# Reading a nanobody interface, swap by swap

The starting design is a 126-residue nanobody set against the MTTase N-terminal domain of tRNA-2-methylthio-N(6)-dimethylallyladenosine synthase from Protochlamydia amoebophila. Every structure and binding outcome here is computed, not measured.

Target: KKFFVKTYGCQMNELDSEIMIGQLENRGLTRSHDENDADLLIFNTCSIRDLAERKVMGKLGKLGLTKQSQAIIGVTGCMANAKKDSLFQKLPHIDFVLGTNNIHDLNHVLDEVLA

Starting binder: QVQLVESGGGLVQAGGSLRLSCAVSGRTRGLLAMGWFRQAPGKEREFVATIYAVYDITLYADSVKGRFTISRDTAKNMVFLQMNSLKIEDTALYYCAVSKLYDPDRLPTEDDYDYWGQGTQVTVSS

Folding the sequences together gives this model.
Amino acid sequence: KKFFVKTYGCQMNELDSEIMIGQLENRGLTRSHDENDADLLIFNTCSIRDLAERKVMGKLGKLGLTKQSQAIIGVTGCMANAKKDSLFQKLPHIDFVLGTNNIHDLNHVLDEVLA
Amino acid sequence: QVQLVESGGGLVQAGGSLRLSCAVSGRTRGLLAMGWFRQAPGKEREFVATIYAVYDITLYADSVKGRFTISRDTAKNMVFLQMNSLKIEDTALYYCAVSKLYDPDRLPTEDDYDYWGQGTQVTVSS
């Protein structure tokens, strides 16, 4: 099983992404740098800035149109703008959202999503 | 999508108890938070209680702590709200709501929840 992580925004999000990558590798997943070649896709966004959030939402919209329903898609990071924009109503193909203070729980969240 | 059906509302005397139920069906993958909100006439909808699938963490509004207990039955996709020591101020339309968001470090707002039921009326009389 392969995973893809894309990080948007600041250096703090890069650190959070490295933590999540480690957890996924410890779970036995192999990192892919090609979003089309992954069974788990994580999009980590730092931003309450509307431009960065719009780029994430546009990318997720494209993946929803091109992905078969088998891949698991998660969004992590600061989600204040996404919550205001009713993210799941606009992008129903997202399987979970994980807040920035809870990234260490990633594998437990995946256990629940996969159950 | 996701369908939520609340039940268990009704008329109850102050000091009494009710148990609300919420049946969750449809595309339930990734539902990580399940909770209850309520709306009294002329007021904004307010948070009551939530339970998270990860670790079964529970959070309660201060106004209901010690009186209400949220629980779930994972096998049946059911969420429950046991309401004890009911007060007239608890009179409201109670909504079940679920979310794909896991963020237990803060009290939820209604913007955190993605799918909503139609509500069940709880009326507490003196």

Numbering is sequential along each chain, not by an antibody scheme.

The binder's CDR3 pairs with the target backbone to backbone: Lys100 bonds to target Val97, and Tyr102 to target Val97 and Gly99. The Tyr102 side chain lies against target Leu98, Asn102 and Val109 and hydrogen-bonds to target Asp105. Binder Leu32, Ala53, Val54 and Tyr55 cover the target helix bearing His108, Val109 and Glu112, while binder Arg29 forms a salt bridge with target Asp95.

Each variant swaps binder residues in the template, the best design so far, and is compared with it.

## Leu32→Thr and Asp114→Tyr

If these swaps are applied, predicted binding goes down. In the template, Leu32 in CDR1 touches target Val109, and Asp114 in CDR3 touches target Phe88. The variant cannot be placed reliably, so neither swap can be singled out, and both are dropped.

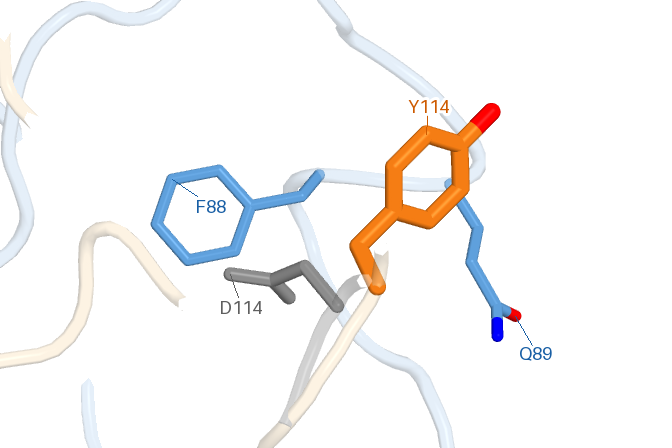
Asp114→Tyr near target Phe88 and Gln89, with the old side chain gray, the new one orange and target residues blue. The close-ups each come from a single predicted structure, whose polar contacts are dashed; the text goes by what most predictions agree on, which may be fewer bonds.

## Gly30→His

What this swap produces is weaker predicted binding. Gly30 in CDR1 just grazes target Asp95 and Val113. Histidine may crowd that spot or restrict the loop, though there is no dependable pose to check. Glycine stays.

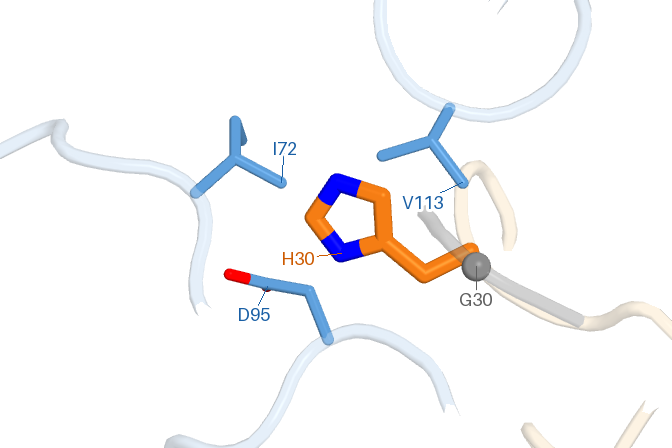
Gly30→His beside target Ile72, Asp95 and Val113.

## Tyr102→Val

This swap seems to hurt modelled binding badly. Valine is too short to mimic the ring spanning target Leu98 and Val109, and has no hydroxyl for target Asp105. Those are plausible losses, although the variant's placement is uncertain. The template is unchanged.

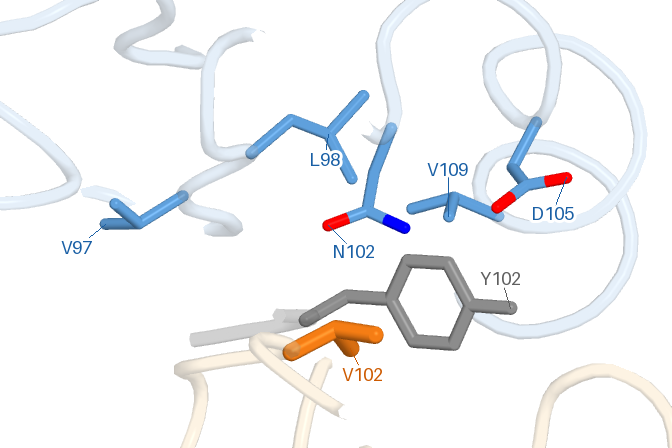
Tyr102→Val among target Leu98, Asp105 and Val109.

## Asp103→Gln and Pro104→Val

Predicted affinity goes up with this pair. Position 103 makes only glancing contact before and after. Pro104 rests on target Asn102, whereas Val104 makes a backbone hydrogen bond to it, and binder Asp105 gains packing and a hydrogen bond with target Asn101.

Replacing proline frees a backbone NH and relaxes the loop, which may explain the gain, but the swaps are not separated. Both enter the template.

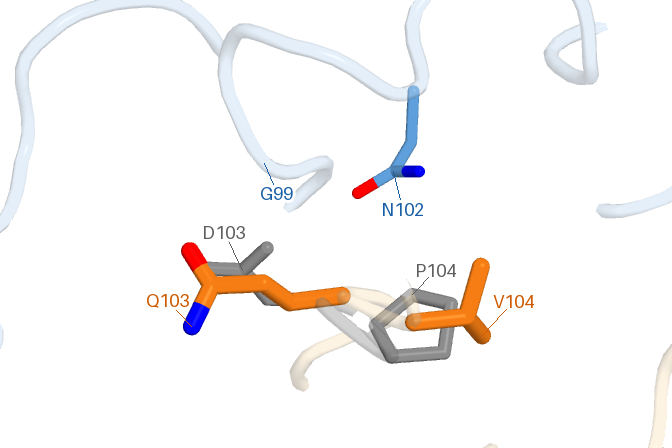
Asp103→Gln and Pro104→Val near target Gly99 and Asn102.

## Tyr102→Asp and Asp111→Arg

This variant's computed affinity is far lower than the template's, and no trustworthy pose emerges. Binder Asp111 only brushes target Lys83, so suspicion falls on position 102, where a short acid replaces the ring and could repel target Asp105. Arginine may also contribute. Neither is kept.

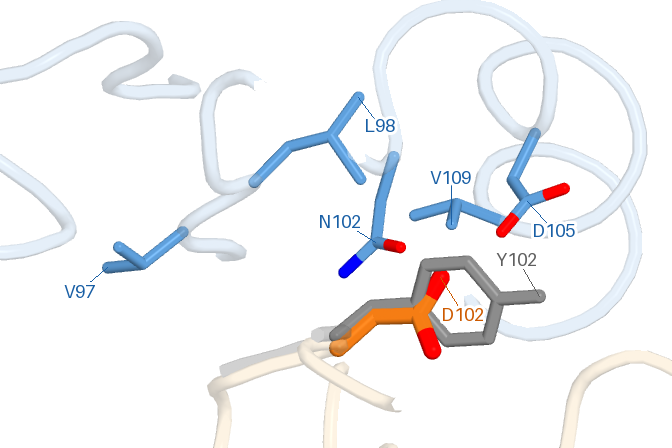
Tyr102→Asp among target Leu98, Asp105 and Val109.

## Asp105→Trp

The prediction is a large regression from the template. Tryptophan still touches target Asn101 but loses the hydrogen bond that binder Asp105 makes there. This site appears to need a small polar partner more than added surface, and aspartate stays.

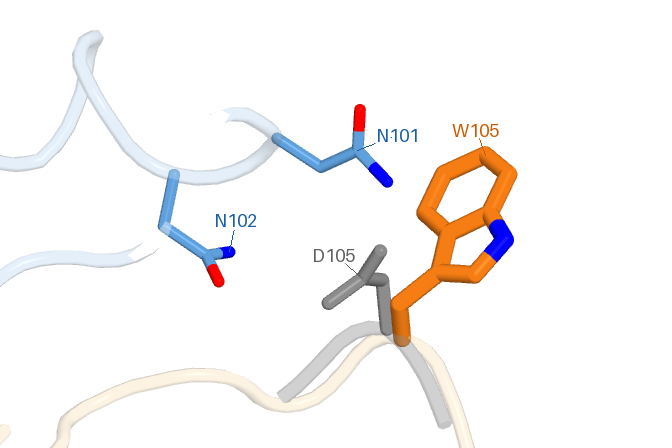
Binder Asp105→Trp beside target Asn101 and Asn102.

## Asp114→Ile

If isoleucine goes in here, predicted binding rises sharply. Asp114 holds a charge against the nonpolar ring of target Phe88; Ile114 meets both that ring and target Lys84. Binder Leu101 also reaches this lysine, and binder Asp111 pairs with its backbone.

A branched hydrocarbon probably suits the ring and the lysine's aliphatic stem, while avoiding the cost of stripping water from a carboxylate. Ile114 joins the template.

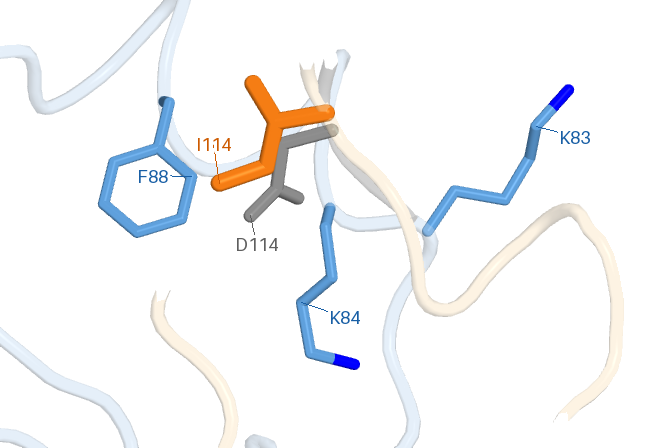
Asp114→Ile near target Lys83, Lys84 and Phe88.

## Lys100→Ser and Gln103→Asp

Together these produce much weaker modelled binding. Ser100 keeps contact with target Phe88 and Val97, but trades lysine's packing on target Asp95 and bond to the target Ile94 backbone for a bond to the Asp95 backbone. Asp103 settles against target Gly99.

Binder Leu101 and Asp111 lose their contacts with target Lys84, and new contacts elsewhere apparently cannot compensate. Both swaps are discarded.

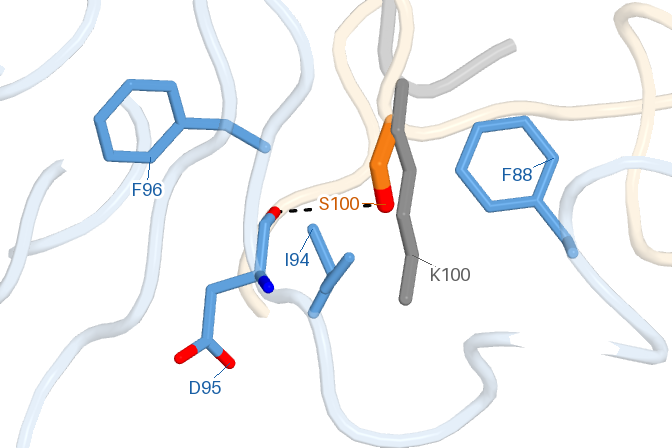
Lys100→Ser near target Phe88, Ile94 and Asp95.

## Asp105→Asn and Asp112→Thr

This pair looks very damaging to predicted binding. Asn105 stays against target Asn101 without the hydrogen bond, and binder Asp111 loses its backbone bond to target Lys84. Position 112 hardly meets that lysine in either form.

Asparagine and tryptophan forfeit the same bond, suggesting that the carboxylate at 105 matters, though Thr112 may share the blame. The template stands.

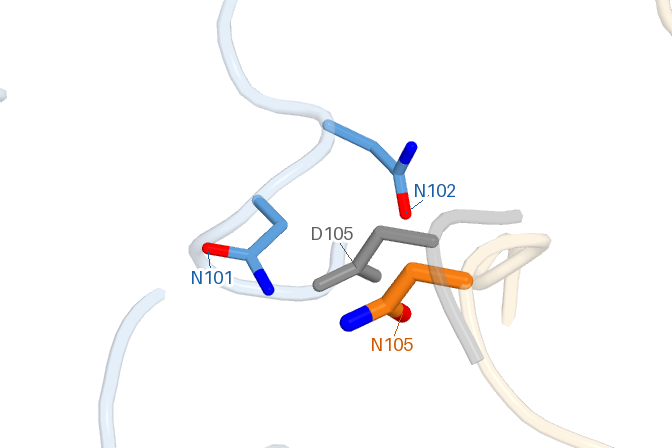
Binder Asp105→Asn beside target Asn101 and Asn102.

## Val54→His and Tyr102→Trp

Predicted affinity stays about flat. Trp102 preserves tyrosine's contacts and adds target His108. Position 54 leaves target His108 and Val109 for target Asp111 and Glu112, hydrogen-bonding to the latter, while binder Tyr55 trades its bond to target His108 for one to target Asp111.

A larger ring seems tolerable at 102, although opposing effects could be cancelling. Neither swap is carried forward.

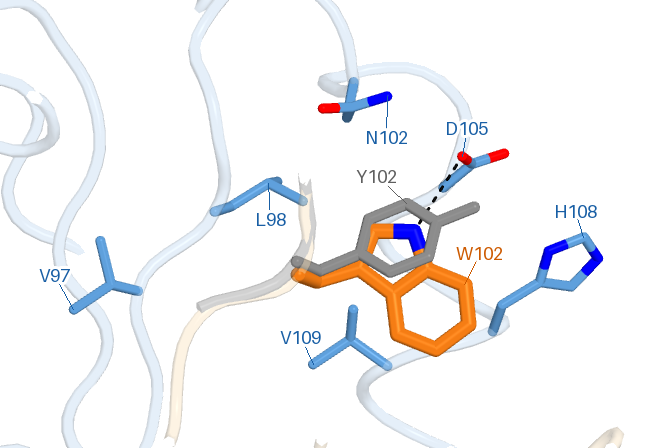
Tyr102→Trp among target Leu98, Asp105, His108 and Val109.

## Lys100→Ser

With serine alone, computed affinity is lower than the template's. Backbone pairing with target Val97 survives, but the contacts with target Ile94 and Asp95 go, probably because serine lacks the reach. The steeper fall when Gln103→Asp accompanies it on this same template suggests that Asp103 adds a cost in that setting. Lysine stays.

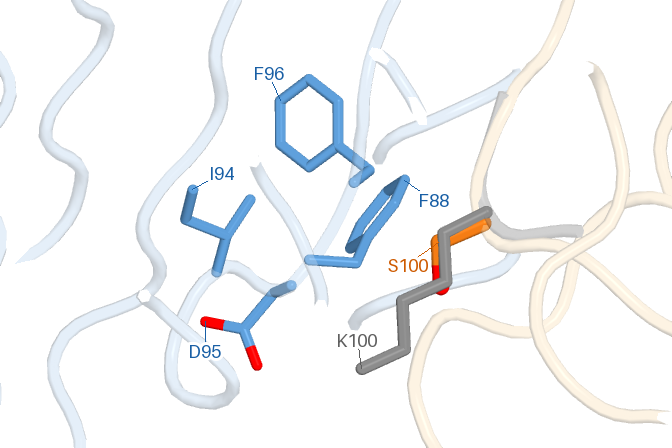
Lys100→Ser beside target Phe88, Ile94, Asp95 and Phe96.

## Tyr102→His and Val104→Ile

This pair is a predicted improvement on the template. His102 gives up contact with target Asn102 but retains the backbone pairing, the packing on target Leu98 and Val109, and the bond to target Asp105. Ile104 keeps valine's backbone bond to target Asn102.

Binder Tyr55 gains packing and a hydrogen bond with target Asp105, and binder Gln103 closes onto target Gly99. A smaller polar ring may let its neighbors draw in, but credit belongs to the pair. Both enter the template.

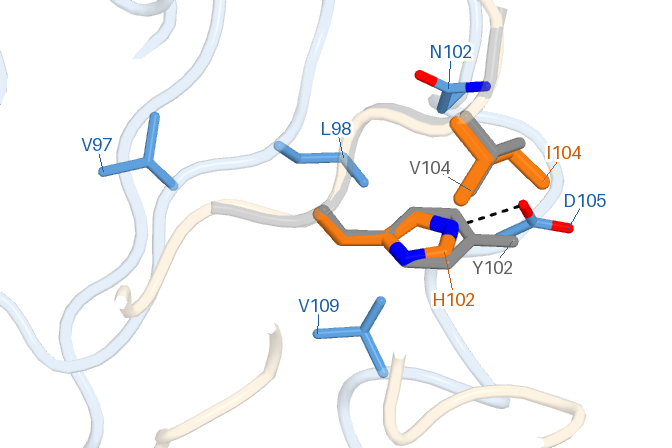
Tyr102→His and Val104→Ile near target Leu98, Asn102, Asp105 and Val109.

## His102→Tyr and Ile104→Pro

If both starting residues return, expected binding goes down. Tyrosine regains contact with target Asn102, but proline loses the backbone bond to it, as fits a residue with no NH. Packing by binder Tyr55, Gln103 and Asp105 thins, and binder Arg106 approaches the like-charged target Lys84. These changes seem to outweigh a new bond from Gln103 to target Asn81. His102 and Ile104 remain.

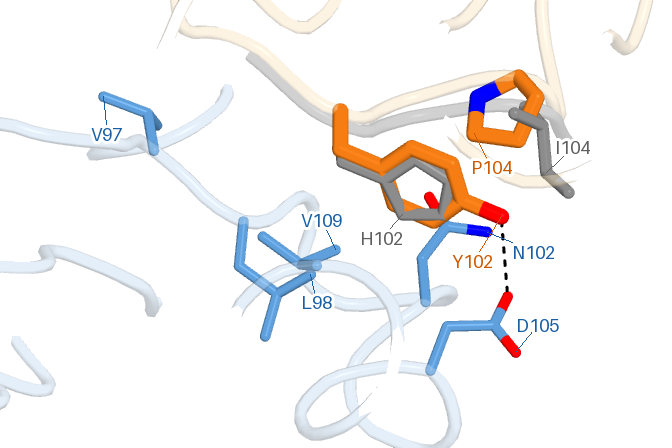
His102→Tyr and Ile104→Pro near target Leu98, Asn102, Asp105 and Val109.

## Lys100→Phe and Asp111→Trp

These swaps yield weaker predicted binding. Phe100 holds target Phe88 and Val97 but, like serine alone, loses target Asp95, an acid that lysine plausibly complements. Trp111 leans on target Lys84, giving up aspartate's backbone bond there and its contact with target Lys83. Either loss could matter, and neither swap is kept.

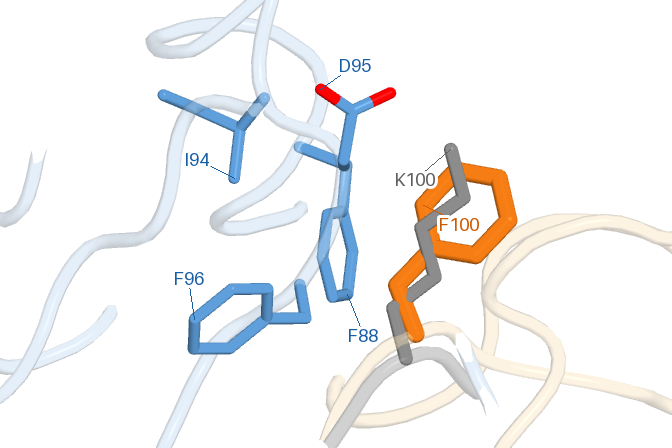
Lys100→Phe near target Phe88, Ile94 and Asp95.

## Tyr55→Phe

This swap seems roughly neutral for modelled binding. Removing the hydroxyl from this CDR2 residue costs its contact with target Asp105 and its hydrogen bond to target His108, while the ring still rests on that histidine. The lost bonds may be worth little more than bonds to water. The template keeps tyrosine.

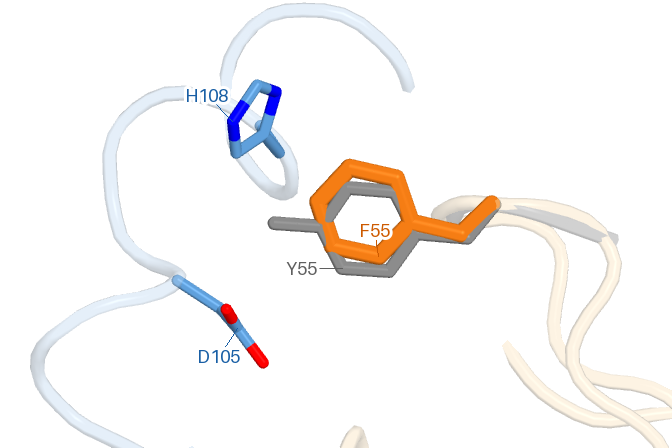
Tyr55→Phe beside target Asp105 and His108.

## Ala53→His and Leu101→Phe

Predicted affinity moves down. His53 touches target Glu112 as alanine does, and Phe101 adds target Ala80 and Phe88 to leucine's contacts. Binder Arg29 and Arg72 gain polar contacts, but the bonds from binder Tyr55 to target His108 and from binder Asp111 to target Lys84 disappear.

The contacts do not clearly explain the decline; extra bulk may shift the fit. Both swaps are dropped.

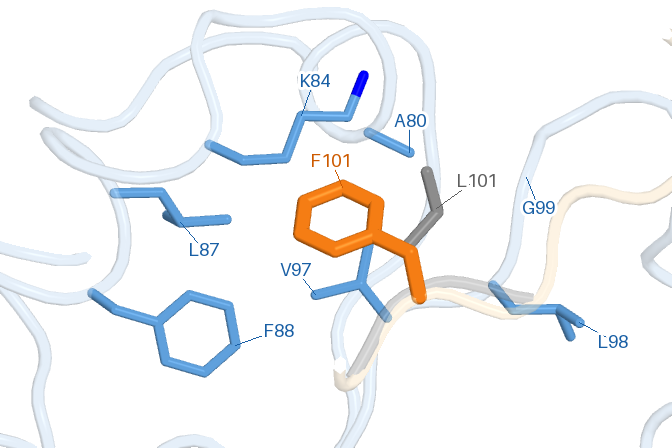
Leu101→Phe among target Ala80, Lys84, Phe88 and Val97.

## His102→Asn

This variant's computed affinity falls far below the template's. Asparagine still bonds to target Asp105 and Val97 and touches target Val109, but loses target Leu98 and the backbone bond to target Gly99. Like charges also draw together: binder Arg106 with target Lys84, and binder Asp111 with target Asp85. Hydrogen bonding without a ring appears insufficient here, and histidine stays.

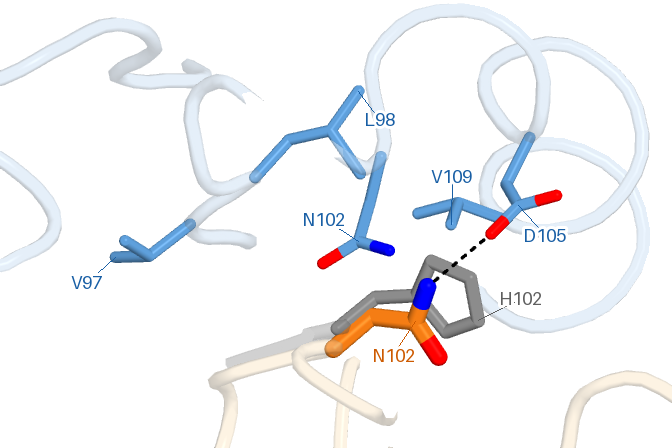
His102→Asn among target Val97, Leu98, Asp105 and Val109.

## The resulting design

The best design carries Tyr102→His, Asp103→Gln, Pro104→Ile and Asp114→Ile, all in CDR3. It has a confidently modelled interface and is predicted to bind far better than the start.

Final binder: QVQLVESGGGLVQAGGSLRLSCAVSGRTRGLLAMGWFRQAPGKEREFVATIYAVYDITLYADSVKGRFTISRDTAKNMVFLQMNSLKIEDTALYYCAVSKLHQIDRLPTEDDYIYWGQGTQVTVSS

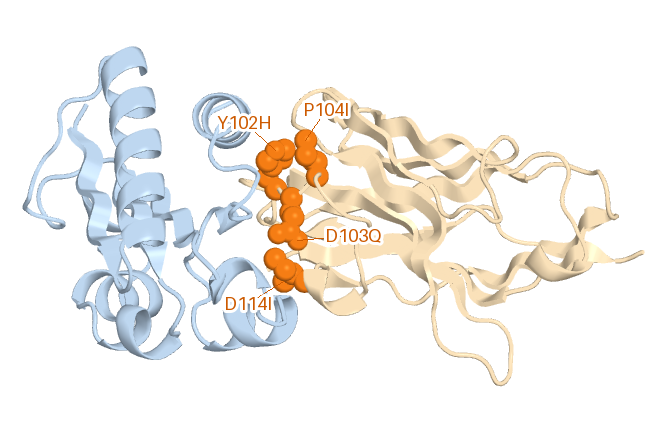
The whole final complex, with the target pale blue, the binder pale orange and side chains that differ from the start as orange spheres.

## What this target wants

The predictions favor a CDR3 paired with the backbone of target Val97 and Gly99, with a hydrogen-bonding ring at binder position 102 that covers target Leu98 and Val109 and reaches target Asp105. Histidine, tyrosine and tryptophan all fit, whereas variants with valine, aspartate or asparagine fare much worse.

They also favor a long, positive lysine at 100 beside target Asp95, valine or isoleucine at 104 bonding through the backbone to target Asn102, and aspartate at 105 facing target Asn101. The clearest single gain comes from aliphatic isoleucine at 114, against target Lys84 and Phe88. In CDR2, the ring at 55 meets target His108, and its hydroxyl appears optional.

They discourage histidine at 30, serine at 100 and tryptophan at 105 and, less certainly because the swaps are paired, proline at 104 and bulky rings at 53, 100, 101 and 111.